# Teaching a nanobody loop to grip a helix-turn-helix regulator

The target is a helix-turn-helix transcriptional regulator, a member of a broad class of DNA-binding proteins that control gene activity. The binder is a nanobody, numbered sequentially along the chain shown.

Target sequence: MSYTEEQIIETIPIARPVLEQIAHKWSILILTFLCEEPKRFNALRRRLDGITQKALTEALRRLERNGLVERHVTTTSPIAVVYSITPLGRTLREPFQALYAWAIEHQAELARAQRRFDENDPSALADSDDEARPLAAASARG

Starting nanobody: QVQLQESGGGLVQAGGSLRLSCAASGSIDSNDTMGWYRQAPGKQREFVAISWVAFEIYAGSVKGRFTISRDNAKNTVYLQMNSLEPEDTAVYYCNVNIDGKQYWGQGTQVTVSA

A model of the two together, with the target as the first chain:
């Protein structure tokens, strides 16, 4: 399969924003739980241990903006907001499953590569100390 | 502590089917992984299938032939193995991962004769 330069240019800019949203921290879990059944906000939050209300709100808005999740307001009392996966969102199940299969099948090879890199990288021993450095110290000017 | 009990192994001719079951003694939620690995004589243990929330993840060698499923009410995972080949002969181990800690069953022998 080959592509013209024009086809590649037109395709990549359109696809990248969506791919970046799919790779976001909570996206896979939200889509996975909504594949089970539609859920209210608090039901999702209970399934997503450690997620804040702000983080879940932002993730659902991103998924809705990209057409992967729908937000519904019930017309009966009490009024409730329910989230459901779209047909487009369901199409991501297979690619994610394939990616996970690849990672699991190659886990030993990946682990060996990481050890080889870490053994040859002097900065690997200092990573935990660097994260502790205060921003104020980094921005101090004479 | 989680204890795992496999069942359903046996001897079957090529082209046949078997269904493996693994019951867990503790409470397992959908965020925990349940799955199957196998080890043939003289080979390293290899991944077969994993069930995680709504995902079913298969090794390439079994995709399309094996089906993993789980019954959360019974804390049980199943492996339906169809179109079995002699190369599928191995001890099959149930595996559960809870918060990064792995638990293993004792294994059940599956033997596929030509």
């Amino acid at each position: 399969m080959s592509y013209t330069e024009e086809q590649i240019i037109e395709t990549i800019p359109i696809a990248r924003p969506v791919l970046e949203q799919i790779a976001h921290k909570w996206s896979i879990l939200i889509l996975t739980f909504l594949c089970e059944e539609p859920k209210r906000f608090n039901a999702l939050r209970r399934r997503l241990d450690g997620i804040t209300q702000k983080a879940l709100t932002e993730a659902l808005r991103r998924l809705e903006r990209n057409g992967l999740v729908e937000r519904h307001v019930t017309t009966t009392s009490p009024i409730a907001v329910v989230y459901s996966i779209t047909p487009l969102g369901r199409t991501l199940r297979e690619p994610f499953q394939a990616l996970y299969a690849w990672a699991i099948e190659h886990q030993a090879e990946l682990a060996r590569a990481q050890r080889r890199f870490d053994e040859n990288d002097p900065s690997a021993l200092a990573d935990s100390d660097d994260e502790a450095r205060p921003l104020a110290a980094a921005s101090a000017r004479g | 502590q989680v204890q795992l009990q496999e069942s359903g192994g046996g001897l079957v001719q090529a082209g046949g089917s078997l269904r493996l079951s693994c019951a867990a003694s503790g409470s397992i939620d959908s965020n925990d992984t349940m799955g199957w690995y196998r080890q043939a004589p003289g080979k390293q243990r290899e991944f077969v299938a994993i069930s995680w929330v709504a995902f079913e993840i298969y090794a390439g060698s079994v995709k399309g032939r094996f089906t993993i499923s789980r019954d959360n009410a019974k804390n049980t995972v199943y492996l339906q193995m169809n179109s079995l080949e002699p190369e599928d002969t191995a001890v099959y181990y149930c595996n559960v991962n809870i918060d990064g800690k792995q638990y293993w069953g004792q294994g059940t022998q599956v033997t596929v004769s030509a």

Every structure and every outcome here is computed by a prediction model; nothing has been measured in an assay, so whether any of these designs really binds is unknown.

In the starting model, the nanobody leans on the target mostly through CDR2, its second variable loop. The target's side of the site is largely helical. At one end, binder residues V53, A54 and F55 meet target residues T32, F33 and C35. In the middle, binder E56 forms a salt bridge with target R93, while W52, F55 and I57 pack around target Y100. At the other end, the binder's framework residue F47 packs on target A101, I104 and E105. The surface is therefore mixed: greasy and aromatic patches with charges between them.

Each trial changes the best design so far, called the baseline.

## Y58H and A59R

What do two mutations at the end of CDR2, Y58H and A59R, do together? The pair ranks better than the starting design, and both mutations are carried forward. Position 58 makes only marginal contact with target A101, as tyrosine or as histidine. Position 59 packs on target E105 before and after. Arginine does bring a positive charge near that acidic residue, which may help, but no salt bridge appears in the model and the two mutations are not separated.

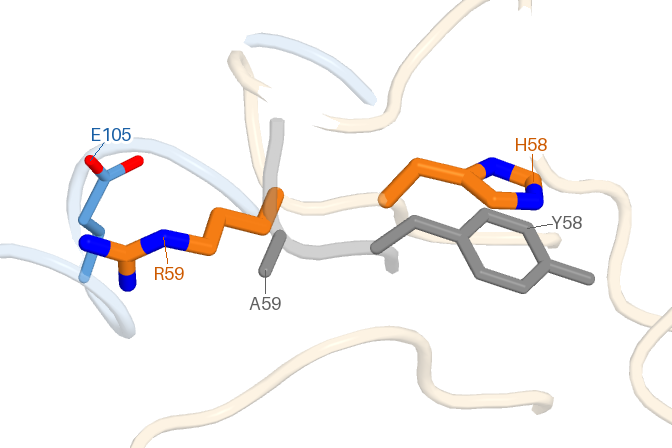
Close-up of Y58H and A59R, with target residue E105; the old side chains are gray, the new ones orange and the target blue. Here and below, any dashes link polar atoms that lie close in one sampled model; the text goes by what most predictions agree on, which may be fewer bonds.

## F55M

Can methionine replace phenylalanine in the middle of CDR2? F55M is superior by the score, and it joins the baseline. F55 packs on target T32, R93, F96, Q97 and Y100; M55 keeps only T32, R93 and Q97, while neighbouring A54 gains a contact with target E36. A shorter contact list does not explain a gain. Methionine's flexible, still hydrophobic chain may simply suit the spot better than a rigid ring.

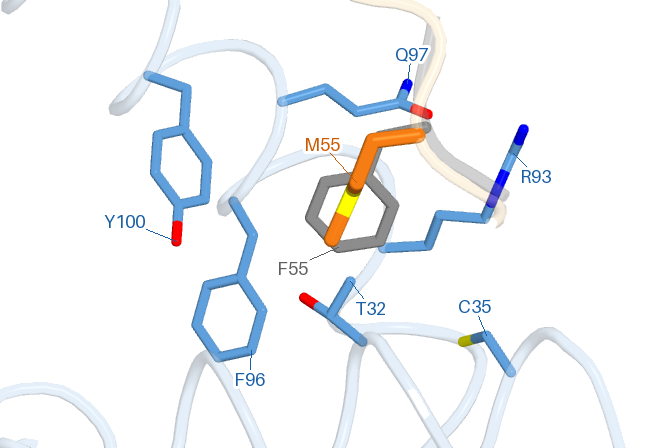
Close-up of F55M, with target residues T32, C35, R93, F96, Q97 and Y100.

## I50V, W52V, E56Y and R59T

How does CDR2 respond to four mutations at once: I50V, W52V, E56Y and R59T? This set ranks far worse, so the baseline stands. The model no longer places the binder confidently, and the new contacts can't be read. In the baseline, W52 packs on target L29, T32, F33 and Y100, E56 pairs with R93, R59 packs on E105, and I50 only grazes I104. Exchanging the broad tryptophan for small valine is a plausible source of harm, but the set does not isolate it.

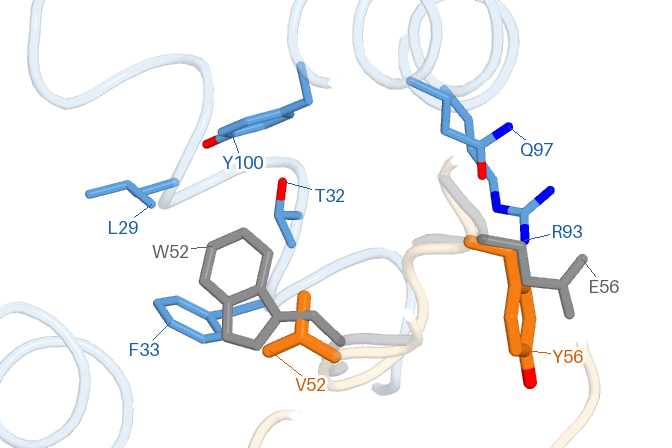
Close-up of W52V and E56Y laid onto the earlier design's pose, with target residues L29, T32, F33, R93, Q97 and Y100.

## W52Y, M55N, I57M and R59F

What if W52 becomes another aromatic, in the company of M55N, I57M and R59F? A large predicted loss follows, and none of the four is kept. Again there is no trustworthy placement to inspect. The baseline has W52 and I57 packing against target Y100, M55 against T32, R93 and Q97, and R59 against E105. M55N puts a polar side chain where a hydrophobic one had packed, which may contribute, though any of the four could be responsible.

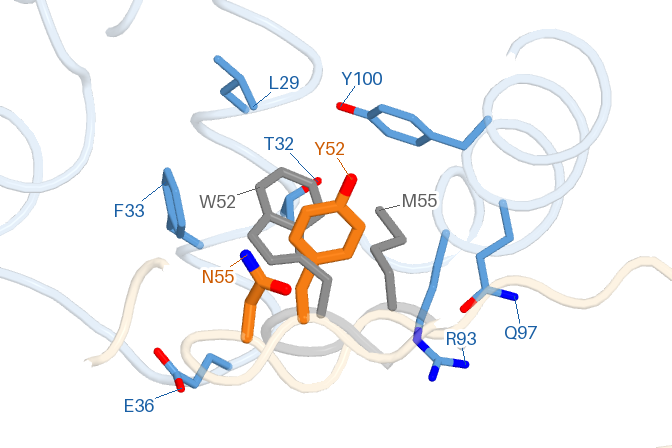
Close-up of W52Y and M55N laid onto the earlier design's pose, with target residues including T32, F33, R93, Q97 and Y100.

## E56F

Does E56 need its negative charge? Tested alone, E56F ranks about level with the baseline, which is left unchanged. The mutation removes the salt bridge to target R93, yet the hydrogen bond from the backbone of position 56 to target Q97 remains. Perhaps an aromatic ring beside arginine makes up for the lost charge pair, although the model lists no packing between them here.

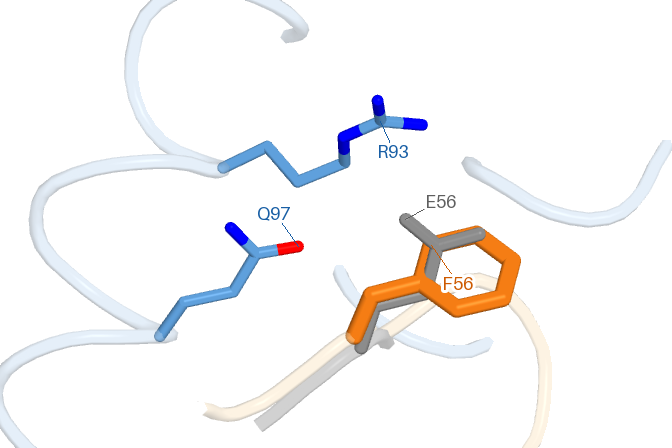
Close-up of E56F, with target residues R93 and Q97.

## N31F, A54T, H58Y and R59A

Here one mutation falls in CDR1, N31F, and three in CDR2: A54T, H58Y and R59A. What is their joint effect? The combination ranks far below the baseline, which carries on as before. Confidence in the pose disappears. Previously N31 packs on target R47, A54 fits against C35 and E36 while its backbone hydrogen-bonds to R93, and R59 packs on E105. Threonine is bulkier than alanine and may crowd position 54, but four simultaneous mutations leave that open.

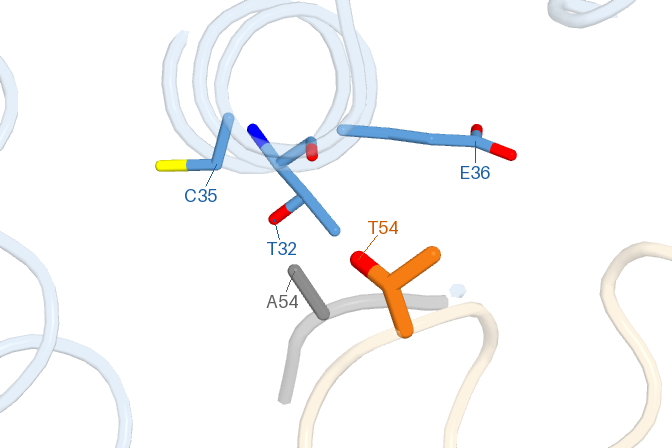
Close-up of A54T, with target residues T32, C35 and E36.

## W52M, V53F, A54W and I57V

Can CDR2 be repacked with W52M, V53F, A54W and I57V? By the score it is far inferior, and the baseline is retained. This time a pose can be read, and it has shifted. W54 touches many target residues, among them L31, C35, I85 and F96, and F53 packs on L29 and T32, while V57 keeps I57's contacts with Y100 and A101. But M52 has no steady contact, and three others vanish: S30's hydrogen bond to E36, M55's packing on T32 and the salt bridge from K63 to E94. Tryptophan is far larger than alanine, so it may push the loop out of place.

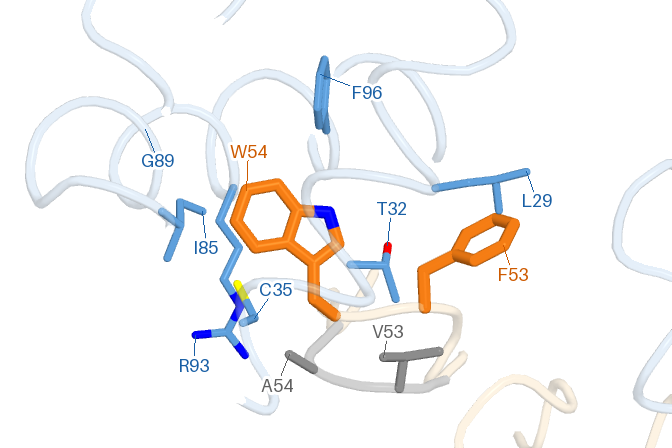
Close-up of V53F and A54W, with target residues including L29, T32, C35, I85, R93 and F96.

## V53R and E56T

What do V53R and E56T do as a pair in CDR2? They are expected to hurt badly, and neither is adopted. The binder loses its confident placement. In the baseline, V53 packs on target T32, F33 and E36, and E56 pairs with R93. E56F shows that losing the charge at 56 need not be costly by itself. Threonine, however, offers neither a charge nor a ring, and V53R trades a compact hydrophobic residue for a long charged one. Either could matter.

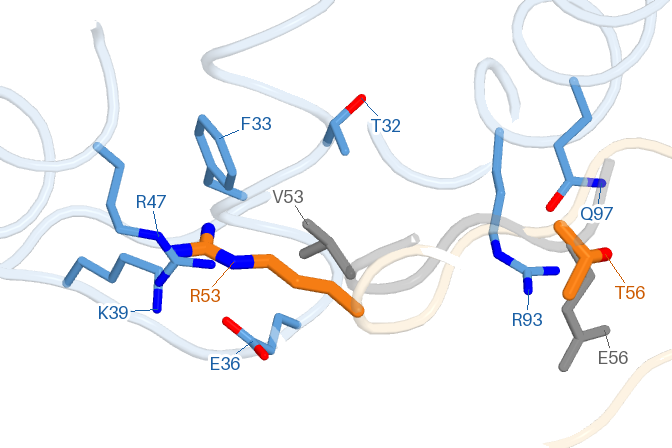
Close-up of V53R and E56T laid onto the earlier design's pose, with target residues including T32, F33, E36, K39, R47 and R93.

## V53Y

How does position 53 take a tyrosine on its own? V53Y makes no real difference to the ranking, so valine stays in the baseline. Y53 still packs on target F33 and E36, gives up T32 and gains a hydrogen bond to R47, while M55 picks up C35. Tyrosine's ring and hydroxyl let it both pack and hydrogen-bond, so gains and losses may roughly cancel.

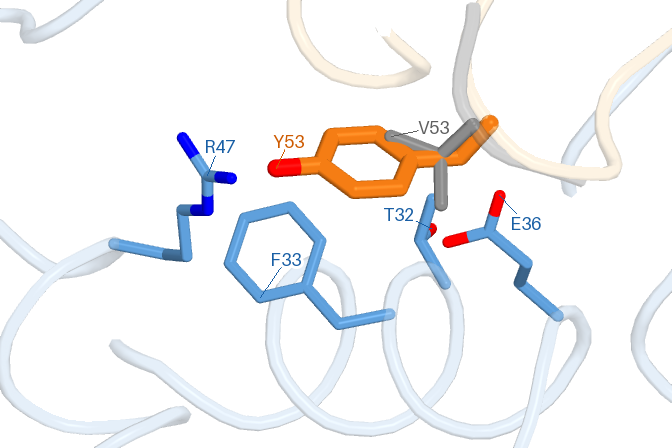
Close-up of V53Y, with target residues T32, F33, E36 and R47.

## R59A

Is the arginine at position 59 doing measurable work in the prediction? Reverting it with R59A leaves the ranking about where it was, and R59 remains in the baseline. Its packing on target E105 shrinks to a marginal touch. The charge near E105 therefore seems to add little here, which leaves the gain from Y58H and A59R without a clear explanation.

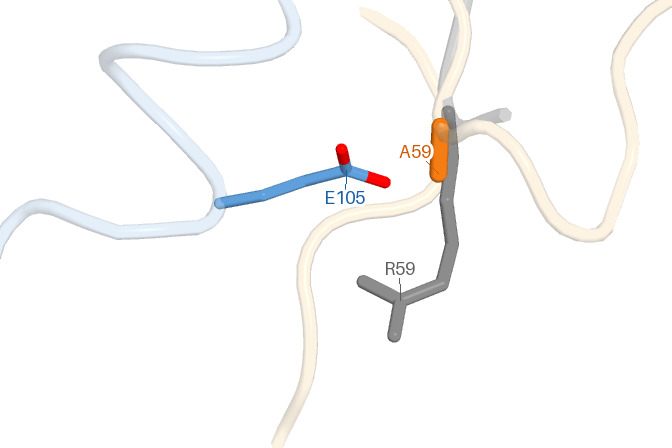
Close-up of R59A, with target residue E105.

## M55T

Will a small, partly polar side chain do at position 55? M55T alone ranks far worse, and the baseline keeps methionine. Methionine's packing on target T32, R93 and Q97 gives way to a model with no dependable pose. Because nothing else changes, the loss belongs to this mutation. Threonine is shorter and less hydrophobic, so it probably fills the site poorly.

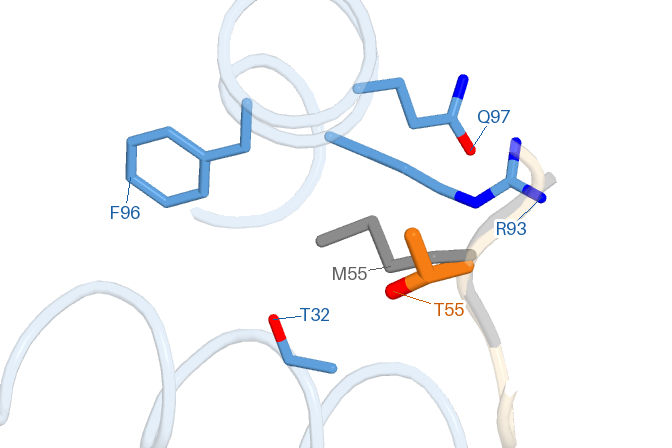
Close-up of M55T laid onto the earlier design's pose, with target residues T32, R93, F96 and Q97.

## S30R, V53T, A54T and R59A

What happens when S30R in CDR1 joins V53T, A54T and R59A in CDR2? There is a steep predicted loss, and the baseline does not move. No reliable interface is left to examine. The residues replaced include S30, hydrogen-bonded to target E36, and V53 and A54, which pack beside it. Since R59A is neutral alone, suspicion falls on the other three or on the combination. V53T swaps a hydrophobic side chain for a polar one of similar size, one possible cost among several.

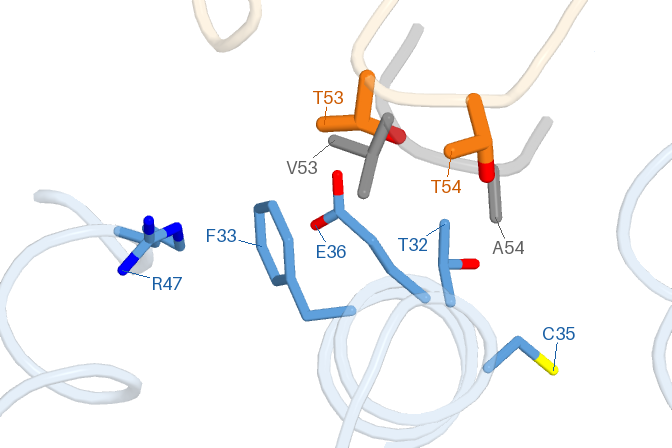
Close-up of V53T and A54T, with target residues T32, F33, C35, E36 and R47.

## S30Q and R59Q

Do glutamines work at both S30, in CDR1, and R59, in CDR2? S30Q with R59Q falls far behind the baseline, so both original residues stay. The modelled pose is lost, and with it S30's hydrogen bond to target E36 and R59's packing on E105. Glutamine is considerably longer than serine and may not fit where S30 sits. R59A's neutrality makes S30Q the likelier culprit, but not a proven one.

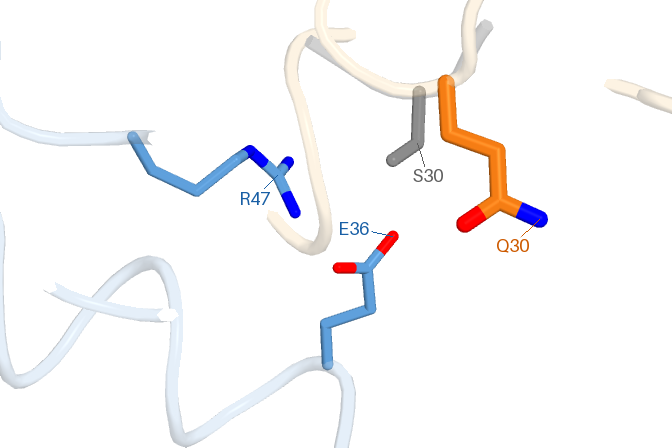
Close-up of S30Q laid onto the earlier design's pose, with target residues E36 and R47.

## N31Y, T33S, E56F and Q102N

Now the mutations spread across all three loops: N31Y and T33S in CDR1, E56F in CDR2 and Q102N in CDR3. Do they help? The set ranks better, and all four enter the baseline. N31 packs only on target R47; Y31 packs on F33 and R47 and hydrogen-bonds to K39. D29 now forms a salt bridge with R47, and M55 reaches C35. F56 packs on R93 in place of the old salt bridge, with its backbone still bonded to Q97. Positions 33 and 102 have no steady contact before or after. Tyrosine's mix of ring and hydroxyl suits this patch, and E56F was neutral alone, so N31Y is a reasonable candidate for the gain, though it is not isolated.

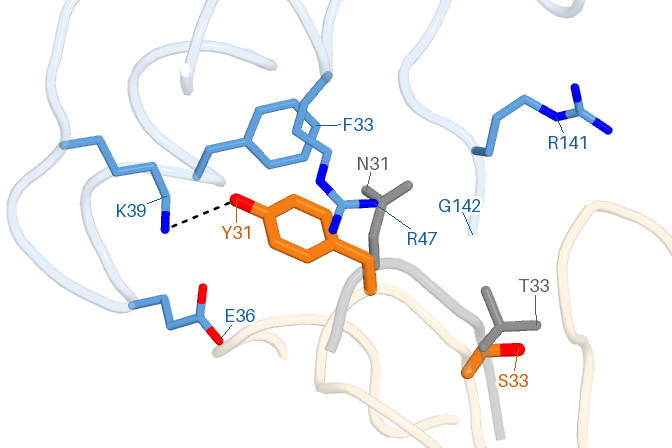
Close-up of N31Y and T33S, with target residues including F33, E36, K39 and R47.

## F56I

With phenylalanine now at position 56, would isoleucine serve as well? F56I, a single mutation, is predicted to be far worse, and F56 stays. The backbone hydrogen bond to target Q97 survives, but the packing on R93 goes, and M55 loses both C35 and R93. New contacts from Y31 to K39, W52 to L29 and V53 to T32 don't compensate. Isoleucine is hydrophobic but has no ring to set against arginine, nor the charge that glutamate had.

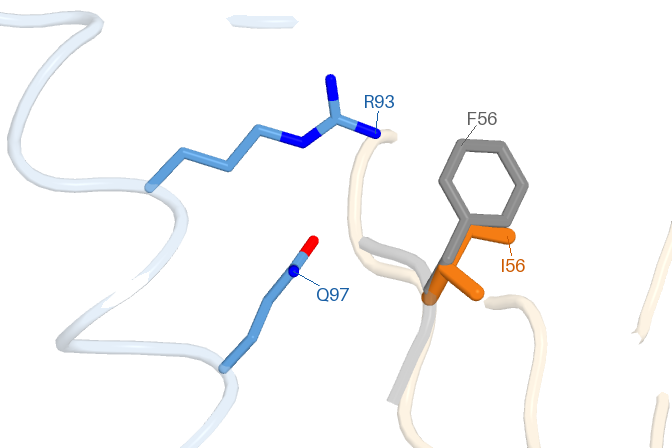
Close-up of F56I, with target residues R93 and Q97.

## D29Y, S30G, Y31W and I57L

Finally, what of D29Y, S30G and Y31W in CDR1, with I57L in CDR2? The group ranks far worse, and the baseline holds. The model has no confident pose to offer. At stake are D29's salt bridge with target R47, S30's hydrogen bond to E36, Y31's contacts with F33, R47 and K39, and I57's packing on Y100 and A101. D29Y removes a negative charge facing an arginine, a likely cost, but the four are not separated.

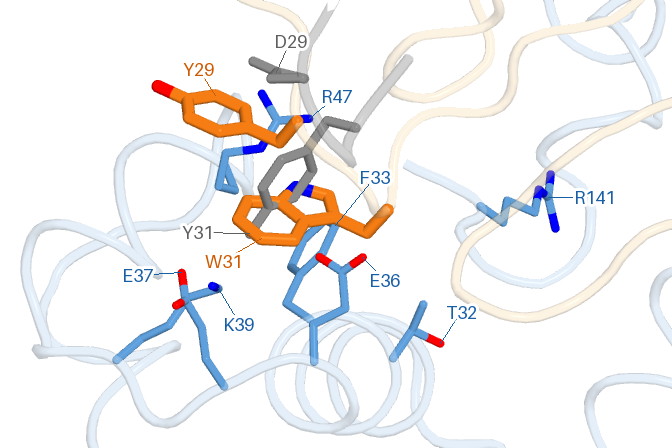
Close-up of D29Y and Y31W, with target residues including F33, E36, K39 and R47.

## The best design

The overall best is the design that gained N31Y, T33S, E56F and Q102N, on top of F55M, Y58H and A59R. It ranks far better than the starting nanobody, and its modelled interface is confident.

Final nanobody: QVQLQESGGGLVQAGGSLRLSCAASGSIDSYDSMGWYRQAPGKQREFVAISWVAMFIHRGSVKGRFTISRDNAKNTVYLQMNSLEPEDTAVYYCNVNIDGKNYWGQGTQVTVSA

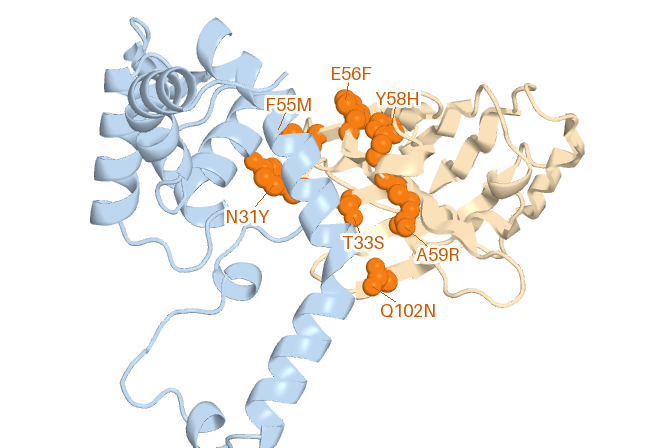
The whole final complex, with the target pale blue, the binder pale orange and the side chains that differ from the start as orange spheres.

## What this target wants from a binder

The clearest lessons come from mutations tested alone. At position 55, near target T32, C35, R93, Q97 and Y100, the predictions favor a sizeable, flexible hydrophobic side chain: methionine beats phenylalanine, and threonine fails badly. At position 56, facing target R93, they accept glutamate or phenylalanine but not isoleucine, which suggests that a charge or a ring is needed there. Position 53 tolerates valine or tyrosine, and position 59 tolerates arginine or alanine, so neither looks decisive within those choices.

Other lessons are softer. In CDR1, the predictions favor tyrosine at 31, beside target F33, K39 and R47, with D29 and S30 kept to meet R47 and E36. Tryptophan at 52, alanine at 54 and isoleucine at 57 appear in every successful design, and each replacement came within a group that fared far worse. That argues for caution, not proof that each residue is essential.

What the predictions advise against is small or polar side chains at 55, a side chain with neither charge nor ring at 56, and wholesale repacking of CDR2. Keeping the framework contacts is also sensible: F47 and the backbone of G60 meet target E105, and K63 pairs with E94, although F47, G60 and K63 were never varied.